# Substitutions in a nanobody against an MBL fold metallo-hydrolase

The target is an MBL fold metallo-hydrolase from Planctomycetota.

Target sequence: MNAETIREWLNRRPFEPFEMRLSNGEVYQVRHPEVLAVGKNRMAIVDPATDRFVHVALVHVNSIEVLQTA

Starting nanobody, numbered sequentially along the chain: EVQLLESGGGEVQPGGSLRLSCAASGFTFSDSDLSWYRQAPGKQREWVSVILSSGGTLYAESVKGRFTISRDNAKNTLYLQMSSLRAEDTAVYYCAKIREYSDGNDPDDADYWGQGTLVTVKP

Structure prediction before any mutation:
């Protein structure tokens, strides 16, 4: 996945919560744009429930989907 | 050799402000993602904020709206501006360099740490 694609999701107005699936099967939910920062080749994601962040290479992002209500 | 040297800690009253600095050397600062962590006595180290080489920033929920991370690439210096300080912010604050390569999914990607600077917010 390239940085511009992910930035387009962050910049949607109104913001639509989404999830990202990585090549290793991990899933990260972005419920607010403030939890994700996108760099050139990497991104940082914070889990607000634990206040831990994950540093992820963008090449590992396989898909992005609108986060559906449970 | 990578060196990170924090400064600016001290005692402050609740609601006060401090600015922490981290002088960096031994690596290409402008290409690096950098972070602040903190550790209160008897607690696990916790993440505070990260700033990417692109300028993007993230904050832990506990500090959002009160702390601002910034960098000055000309001076090889990372900053943390702290305001509206509370007793729960009392900790040793650490500057950290995030690994230039990550395998993804590693929650603590720092590979180098400073010695820390103590911030005490009086009760």

All structures and binding changes described here are computed predictions, not experimental observations.

## N105E and P107F

Substituting N105E and P107F in the binder's CDR3 leaves predicted binding essentially unchanged. E105 keeps the hydrogen bond to target N24 but brings a negative charge near target E26. F107 retains proline's contact with target R52 and adds V54, so extra packing may offset repulsion. The starting nanobody remains the template, the design on which the next is built.

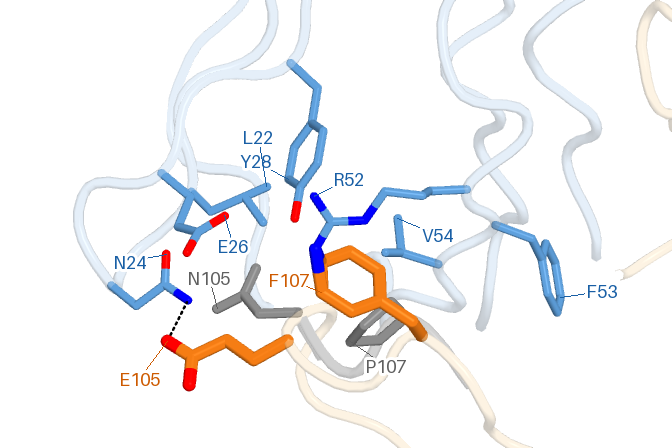
N105E and P107F, with old side chains in gray, new ones in orange, and target residues including N24, E26, R52 and V54 in blue. These views use one predicted model apiece and draw its polar contacts as dashes; a bond that most other predictions lack is treated as absent in the text.

## T57F and L58I

With T57F and L58I in CDR2, the design ranks higher. Residue 57 only grazes target A37 in either form, and I58 covers the same hydrophobic patch as leucine: target V35, L36, A37, A44, I45 and V46. Elsewhere, binder R99 and G104 gain backbone hydrogen bonds to target R42 and H55, respectively. The binder may sit differently, but the local contacts do not explain the gain. This design becomes the template.

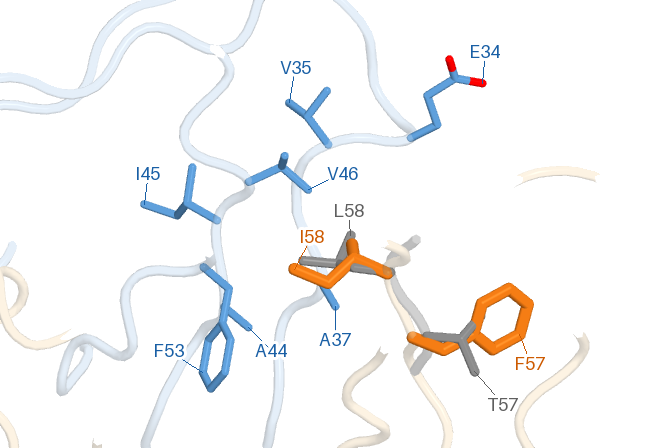
T57F and L58I beside target V35, A37, A44, I45 and V46.

## I58L and E100K

Predicted binding is greatly reduced by I58L and E100K. In the template, I58 lies on the hydrophobic patch and the backbone of E100, in CDR3, bonds to target R42; the variant cannot be placed reliably. Because leucine was tolerated at 58 in the starting design, suspicion falls on the lysine, which R42 could repel. Neither substitution is kept.

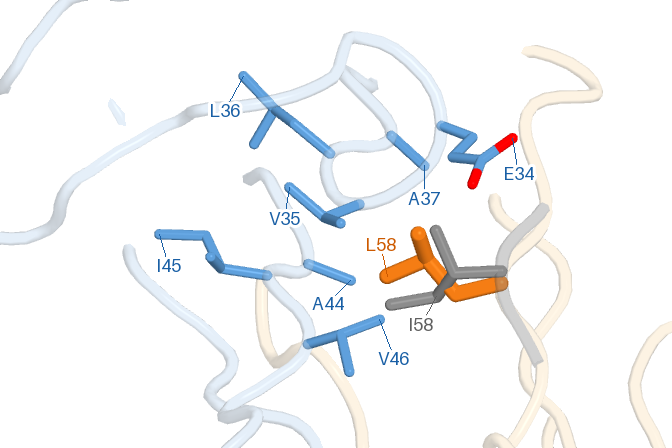
I58L overlaid on the template's pose, near target V35, L36, A37 and V46.

## I58K and P107T

The design carrying I58K and P107T ranks far worse and is set aside. It has no dependable modelled pose, so only the old contacts offer clues. Lysine would put a charge on the nonpolar patch beneath I58, probably at a high cost in lost hydration, while threonine replaces a proline resting against target R52.

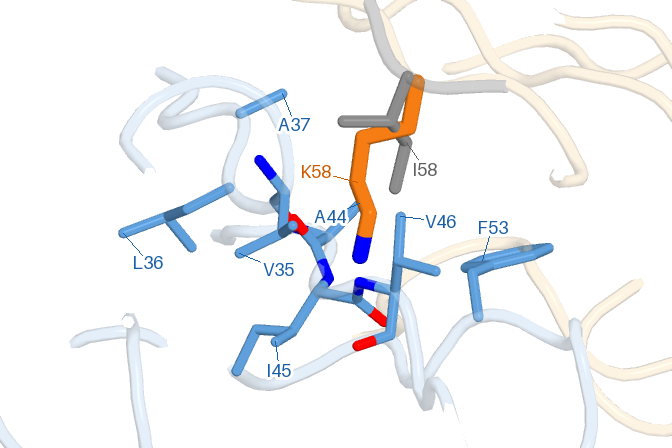
I58K overlaid on the template's pose, near target V35, A37, I45 and V46.

## D33Y and L52Y

Together, D33Y in CDR1 and L52Y in CDR2 are predicted to destabilize the complex severely. D33 forms a salt bridge with target R42 and a hydrogen bond with H55, while L52 sits against target A37 and V38. Tyrosine cannot supply the salt bridge, and two large rings may crowd the interface, although the variant's placement is too uncertain to tell. The template stands.

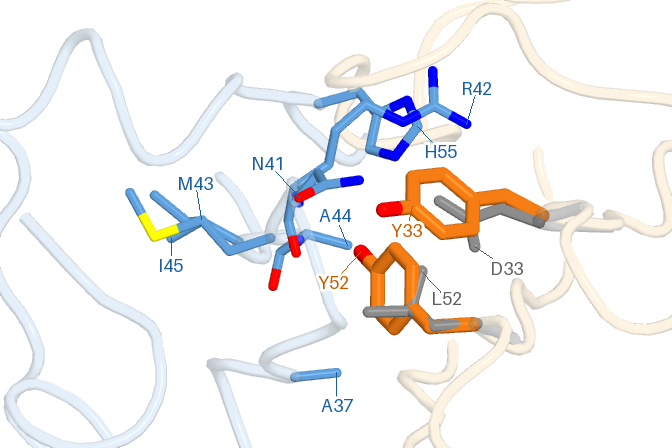
D33Y and L52Y superimposed on the template's pose, with target A37, R42 and H55.

## L52D and N105S

Combining L52D with N105S ranks far lower, again without a trustworthy pose. Aspartate would bring a charge to the nonpolar target residues A37 and V38. Serine may be too short to maintain the hydrogen bond that N105 makes to target Y28 in this template. Both are discarded.

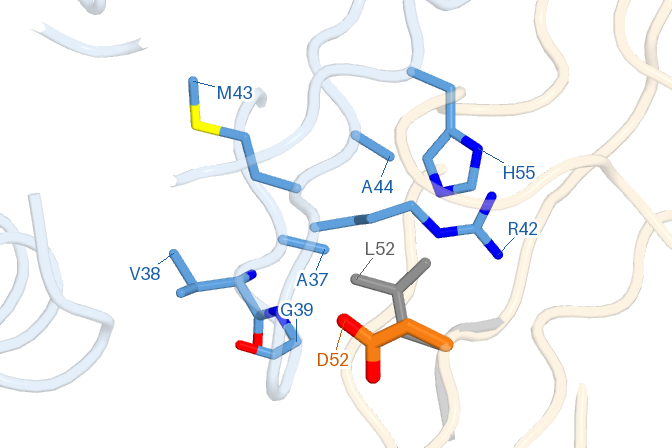
L52D superimposed on the template's pose, with target A37, V38, G39 and M43.

## D106Y and P107N

Predicted binding is improved by D106Y and P107N in CDR3. D106 has no consistent partner, whereas Y106 lightly brushes target F53 and V54. N107 trades proline's contact with target R52 for a main-chain hydrogen bond with H55, plausibly helped by the backbone NH that proline lacks. Binder D108 gains contact with target F53, while binder R99, E100 and S102 lose hydrogen bonds, suggesting a rearranged loop. Both substitutions enter the template.

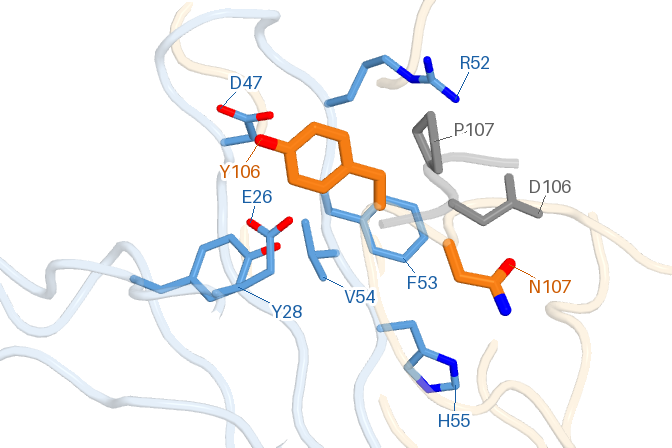
D106Y and P107N alongside target R52, F53, V54 and H55.

## F57A and Y101P

The pair F57A and Y101P is predicted to stabilize the complex. Residue 57 stays marginal to target A37. In CDR3, however, a tyrosine without lasting contact gives way to a proline that nestles against target R42, H55, V56 and A57, and binder R99 gains a backbone hydrogen bond to H55. Proline, which may also stiffen the loop, is the likelier contributor, though it is not tested alone. Both are carried forward.

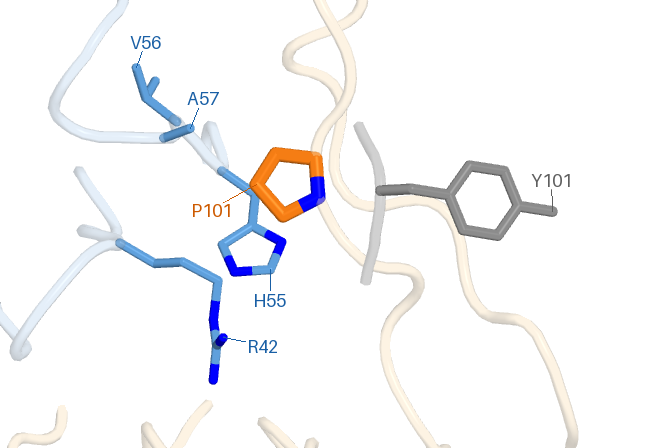
Y101P with target R42, H55, V56 and A57, the earlier binder overlaid on the new pose.

## D33E and S54D

With D33E and S54D, the design ranks lower. E33 preserves the salt bridge to target R42 but here lacks the hydrogen bond to H55. In CDR2, residue 54 goes from skimming target V38 and G39 to a salt bridge with target R7, while binder S53 loses its bond to R42. The new ion pair may draw the loop out of position. The template is retained.

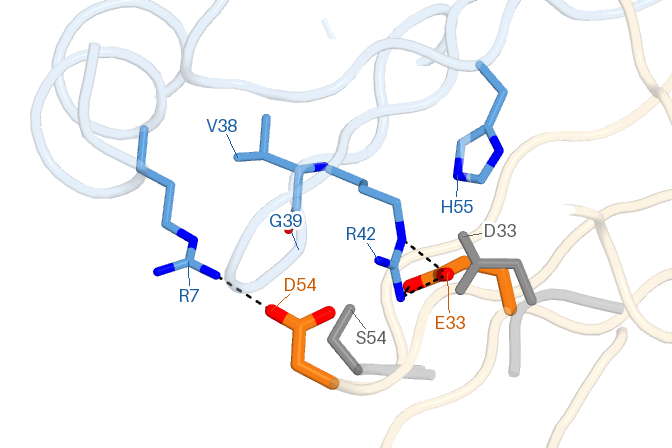
D33E and S54D among target R7, V38, G39, R42 and H55.

## S53W and I58V

S53W and I58V reduce predicted binding and are not adopted. Tryptophan lies against target K40 and R42 but gives up serine's hydrogen bond to R42. Valine, one carbon smaller than isoleucine, no longer reaches target A44 and I45, and binder D108 loses its packing with target R52. Any of these losses could contribute.

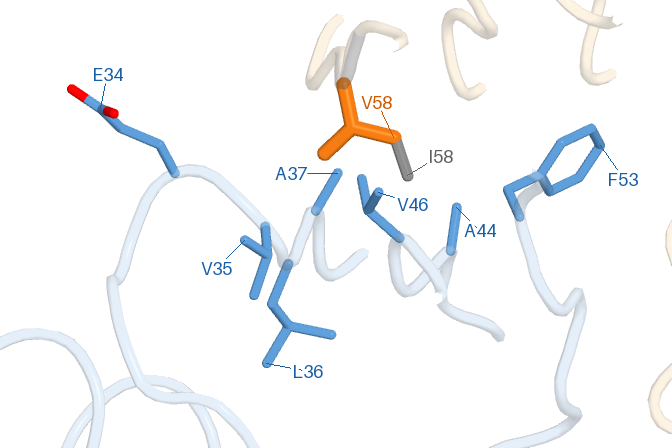
I58V facing target V35, L36, A37, A44 and V46.

## I98F and Y106H

The CDR3 substitutions I98F and Y106H give a design that ranks worse. F98 meets target F53 and H55, as isoleucine does. In the current template, Y106 lies against target L22, N24, V56 and H60 and shares a main-chain hydrogen bond with H55; histidine contacts only V54. Binder R99 also loses its bond to H55. The contacts point mainly to position 106, without clearing F98, and the template stays.

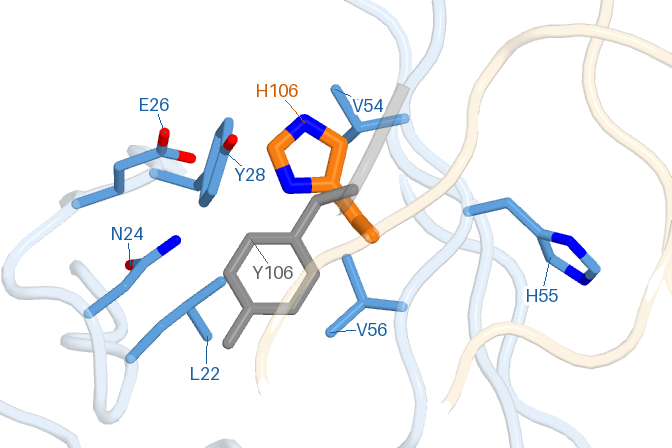
Y106H near target L22, N24, V54, H55 and V56.

## L52T and I58W

Predicted binding is sharply reduced with L52T and I58W, and no reliable complex emerges. Threonine is smaller and more polar than L52, which now contacts target M43 as well as A37 and V38. Tryptophan may be too bulky for the patch that I58 occupies. Neither is carried forward.

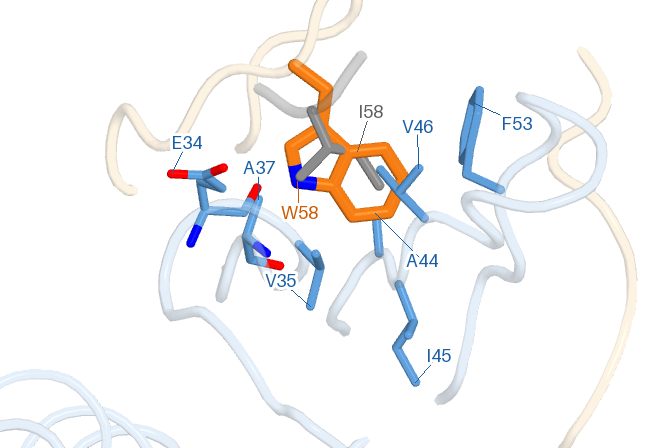
I58W with target V35, A37, A44, I45 and V46.

## L52I and I58P

A design with L52I and I58P ranks far lower and is dropped. I52 leaves leucine's partners for target A44, and P58 holds only A37 and V46 of the target's patch. Hydrogen bonds from binder S53 to target R42 and from binder Y106 to target H55 also disappear. Nonpolar character alone seems insufficient here: branching and backbone geometry probably matter too.

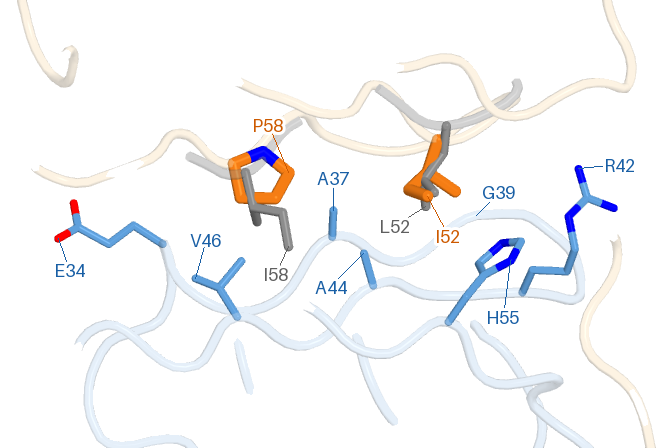
L52I and I58P near target A37, R42, A44 and V46.

## D33G and V50I

D33G and V50I are predicted to destabilize the complex greatly. In CDR2, I50 adds target A44 to valine's contact with F53, but glycine gives up all of D33's interactions with target R42 and H55. Binder D31, S53 and Y106 lose hydrogen bonds to those same residues, suggesting that the acid at 33 supports a wider network. The template is unchanged.

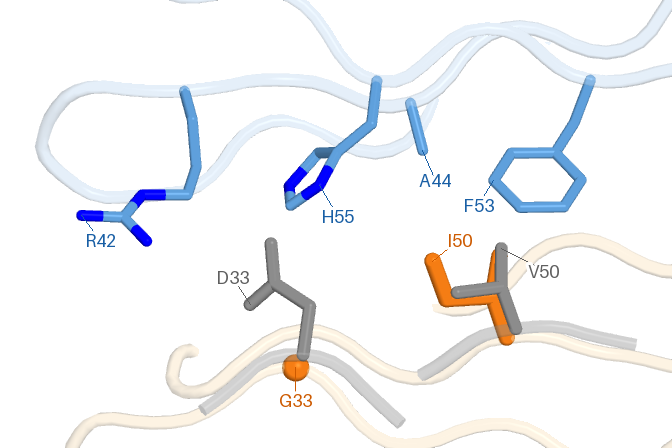
D33G and V50I with target R42, A44, F53 and H55.

## S54T and I58S

With S54T and I58S, the design ranks much worse. T54 makes firmer contact than serine, against target G39 and K40, but S58 only skims the surface that isoleucine covers. Binder A60 gains contact with target D51, while binder D108 loses packing with target R52. Reduced hydrophobic burial at 58 is the probable cost, and neither substitution is kept.

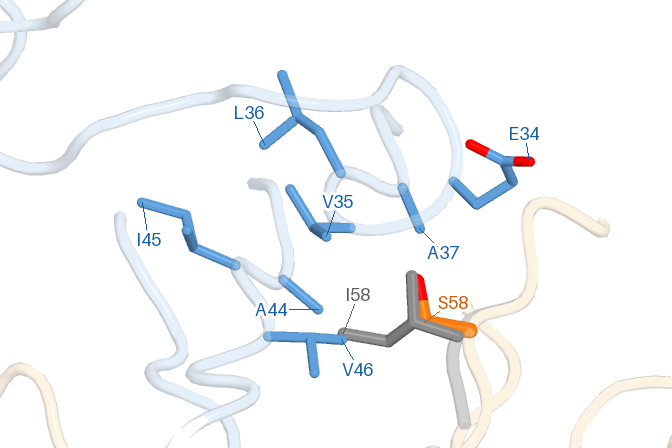
I58S opposite target E34, V35, L36, A37 and V46.

## S32Y, D33E and E100L

Predicted binding is improved by S32Y, D33E and E100L. Residue 32, in CDR1, loses a glancing contact with target R42. E33 keeps both the salt bridge to R42 and, this time, the hydrogen bond to target H55, so its earlier setback may reflect S54D or the different surroundings. L100 replaces a salt bridge to R42 with packing, perhaps along the arginine's aliphatic stem. All three join the template, their separate contributions unresolved.

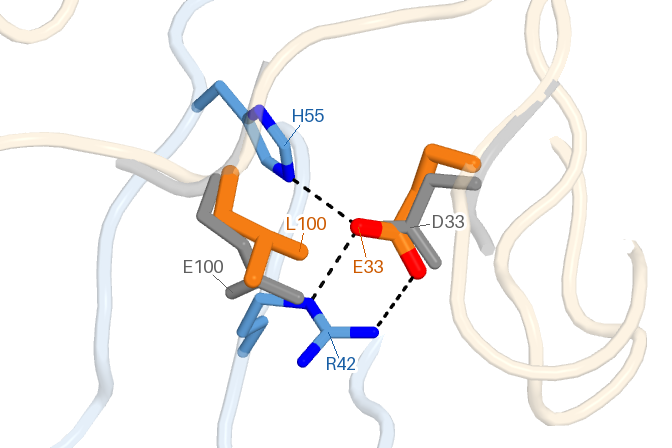
D33E and E100L beside target R42 and H55.

## The resulting nanobody

This last template is the best design overall and ranks far higher than the start. It carries S32Y, D33E, T57A, L58I, E100L, Y101P, D106Y and P107N.

Final sequence: EVQLLESGGGEVQPGGSLRLSCAASGFTFSDYELSWYRQAPGKQREWVSVILSSGGAIYAESVKGRFTISRDNAKNTLYLQMSSLRAEDTAVYYCAKIRLPSDGNYNDDADYWGQGTLVTVKP

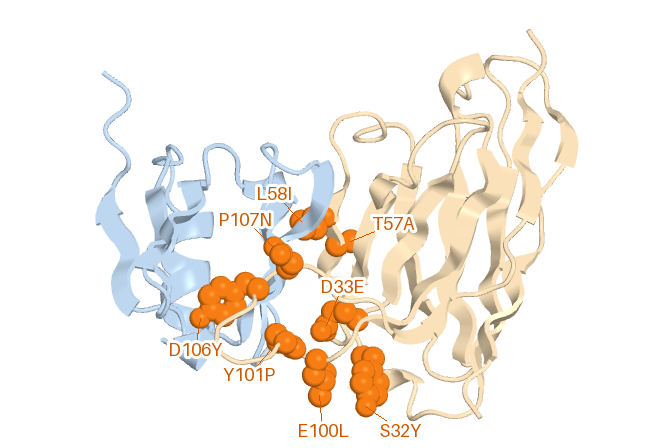
The whole final complex, with the target in pale blue, the binder in pale orange and side chains that differ from the start as orange spheres.

## What the predictions favor

On the target's hydrophobic surface, V35 to V38 and A44 to V46, the predictions favor medium-sized aliphatic side chains: leucine at binder position 52 and isoleucine at 58, where leucine also serves. Binder W47, V50 and I98 extend the nonpolar contact around target F53.

Around target R42 and H55, they favor an acid at binder position 33, a small hydrogen-bonding serine at 53, and packing from L100 and P101. Tyrosine suits position 106, reaching target L22, N24, V56 and H60 while its backbone pairs with H55. Salt bridges from binder K64 to target E34 and from binder D108 to target R52 complete the interface.

Because substitutions come in combinations, the cautions are inferences. The predictions argue against charge, bulky rings or shortened side chains at binder positions 52 and 58, proline at 58, loss of the acid at 33, and a positive charge beside target R42. They also discourage adding peripheral contacts at the expense of the hydrogen bonds that binder residues 33, 53 and 106 make with target R42 and H55.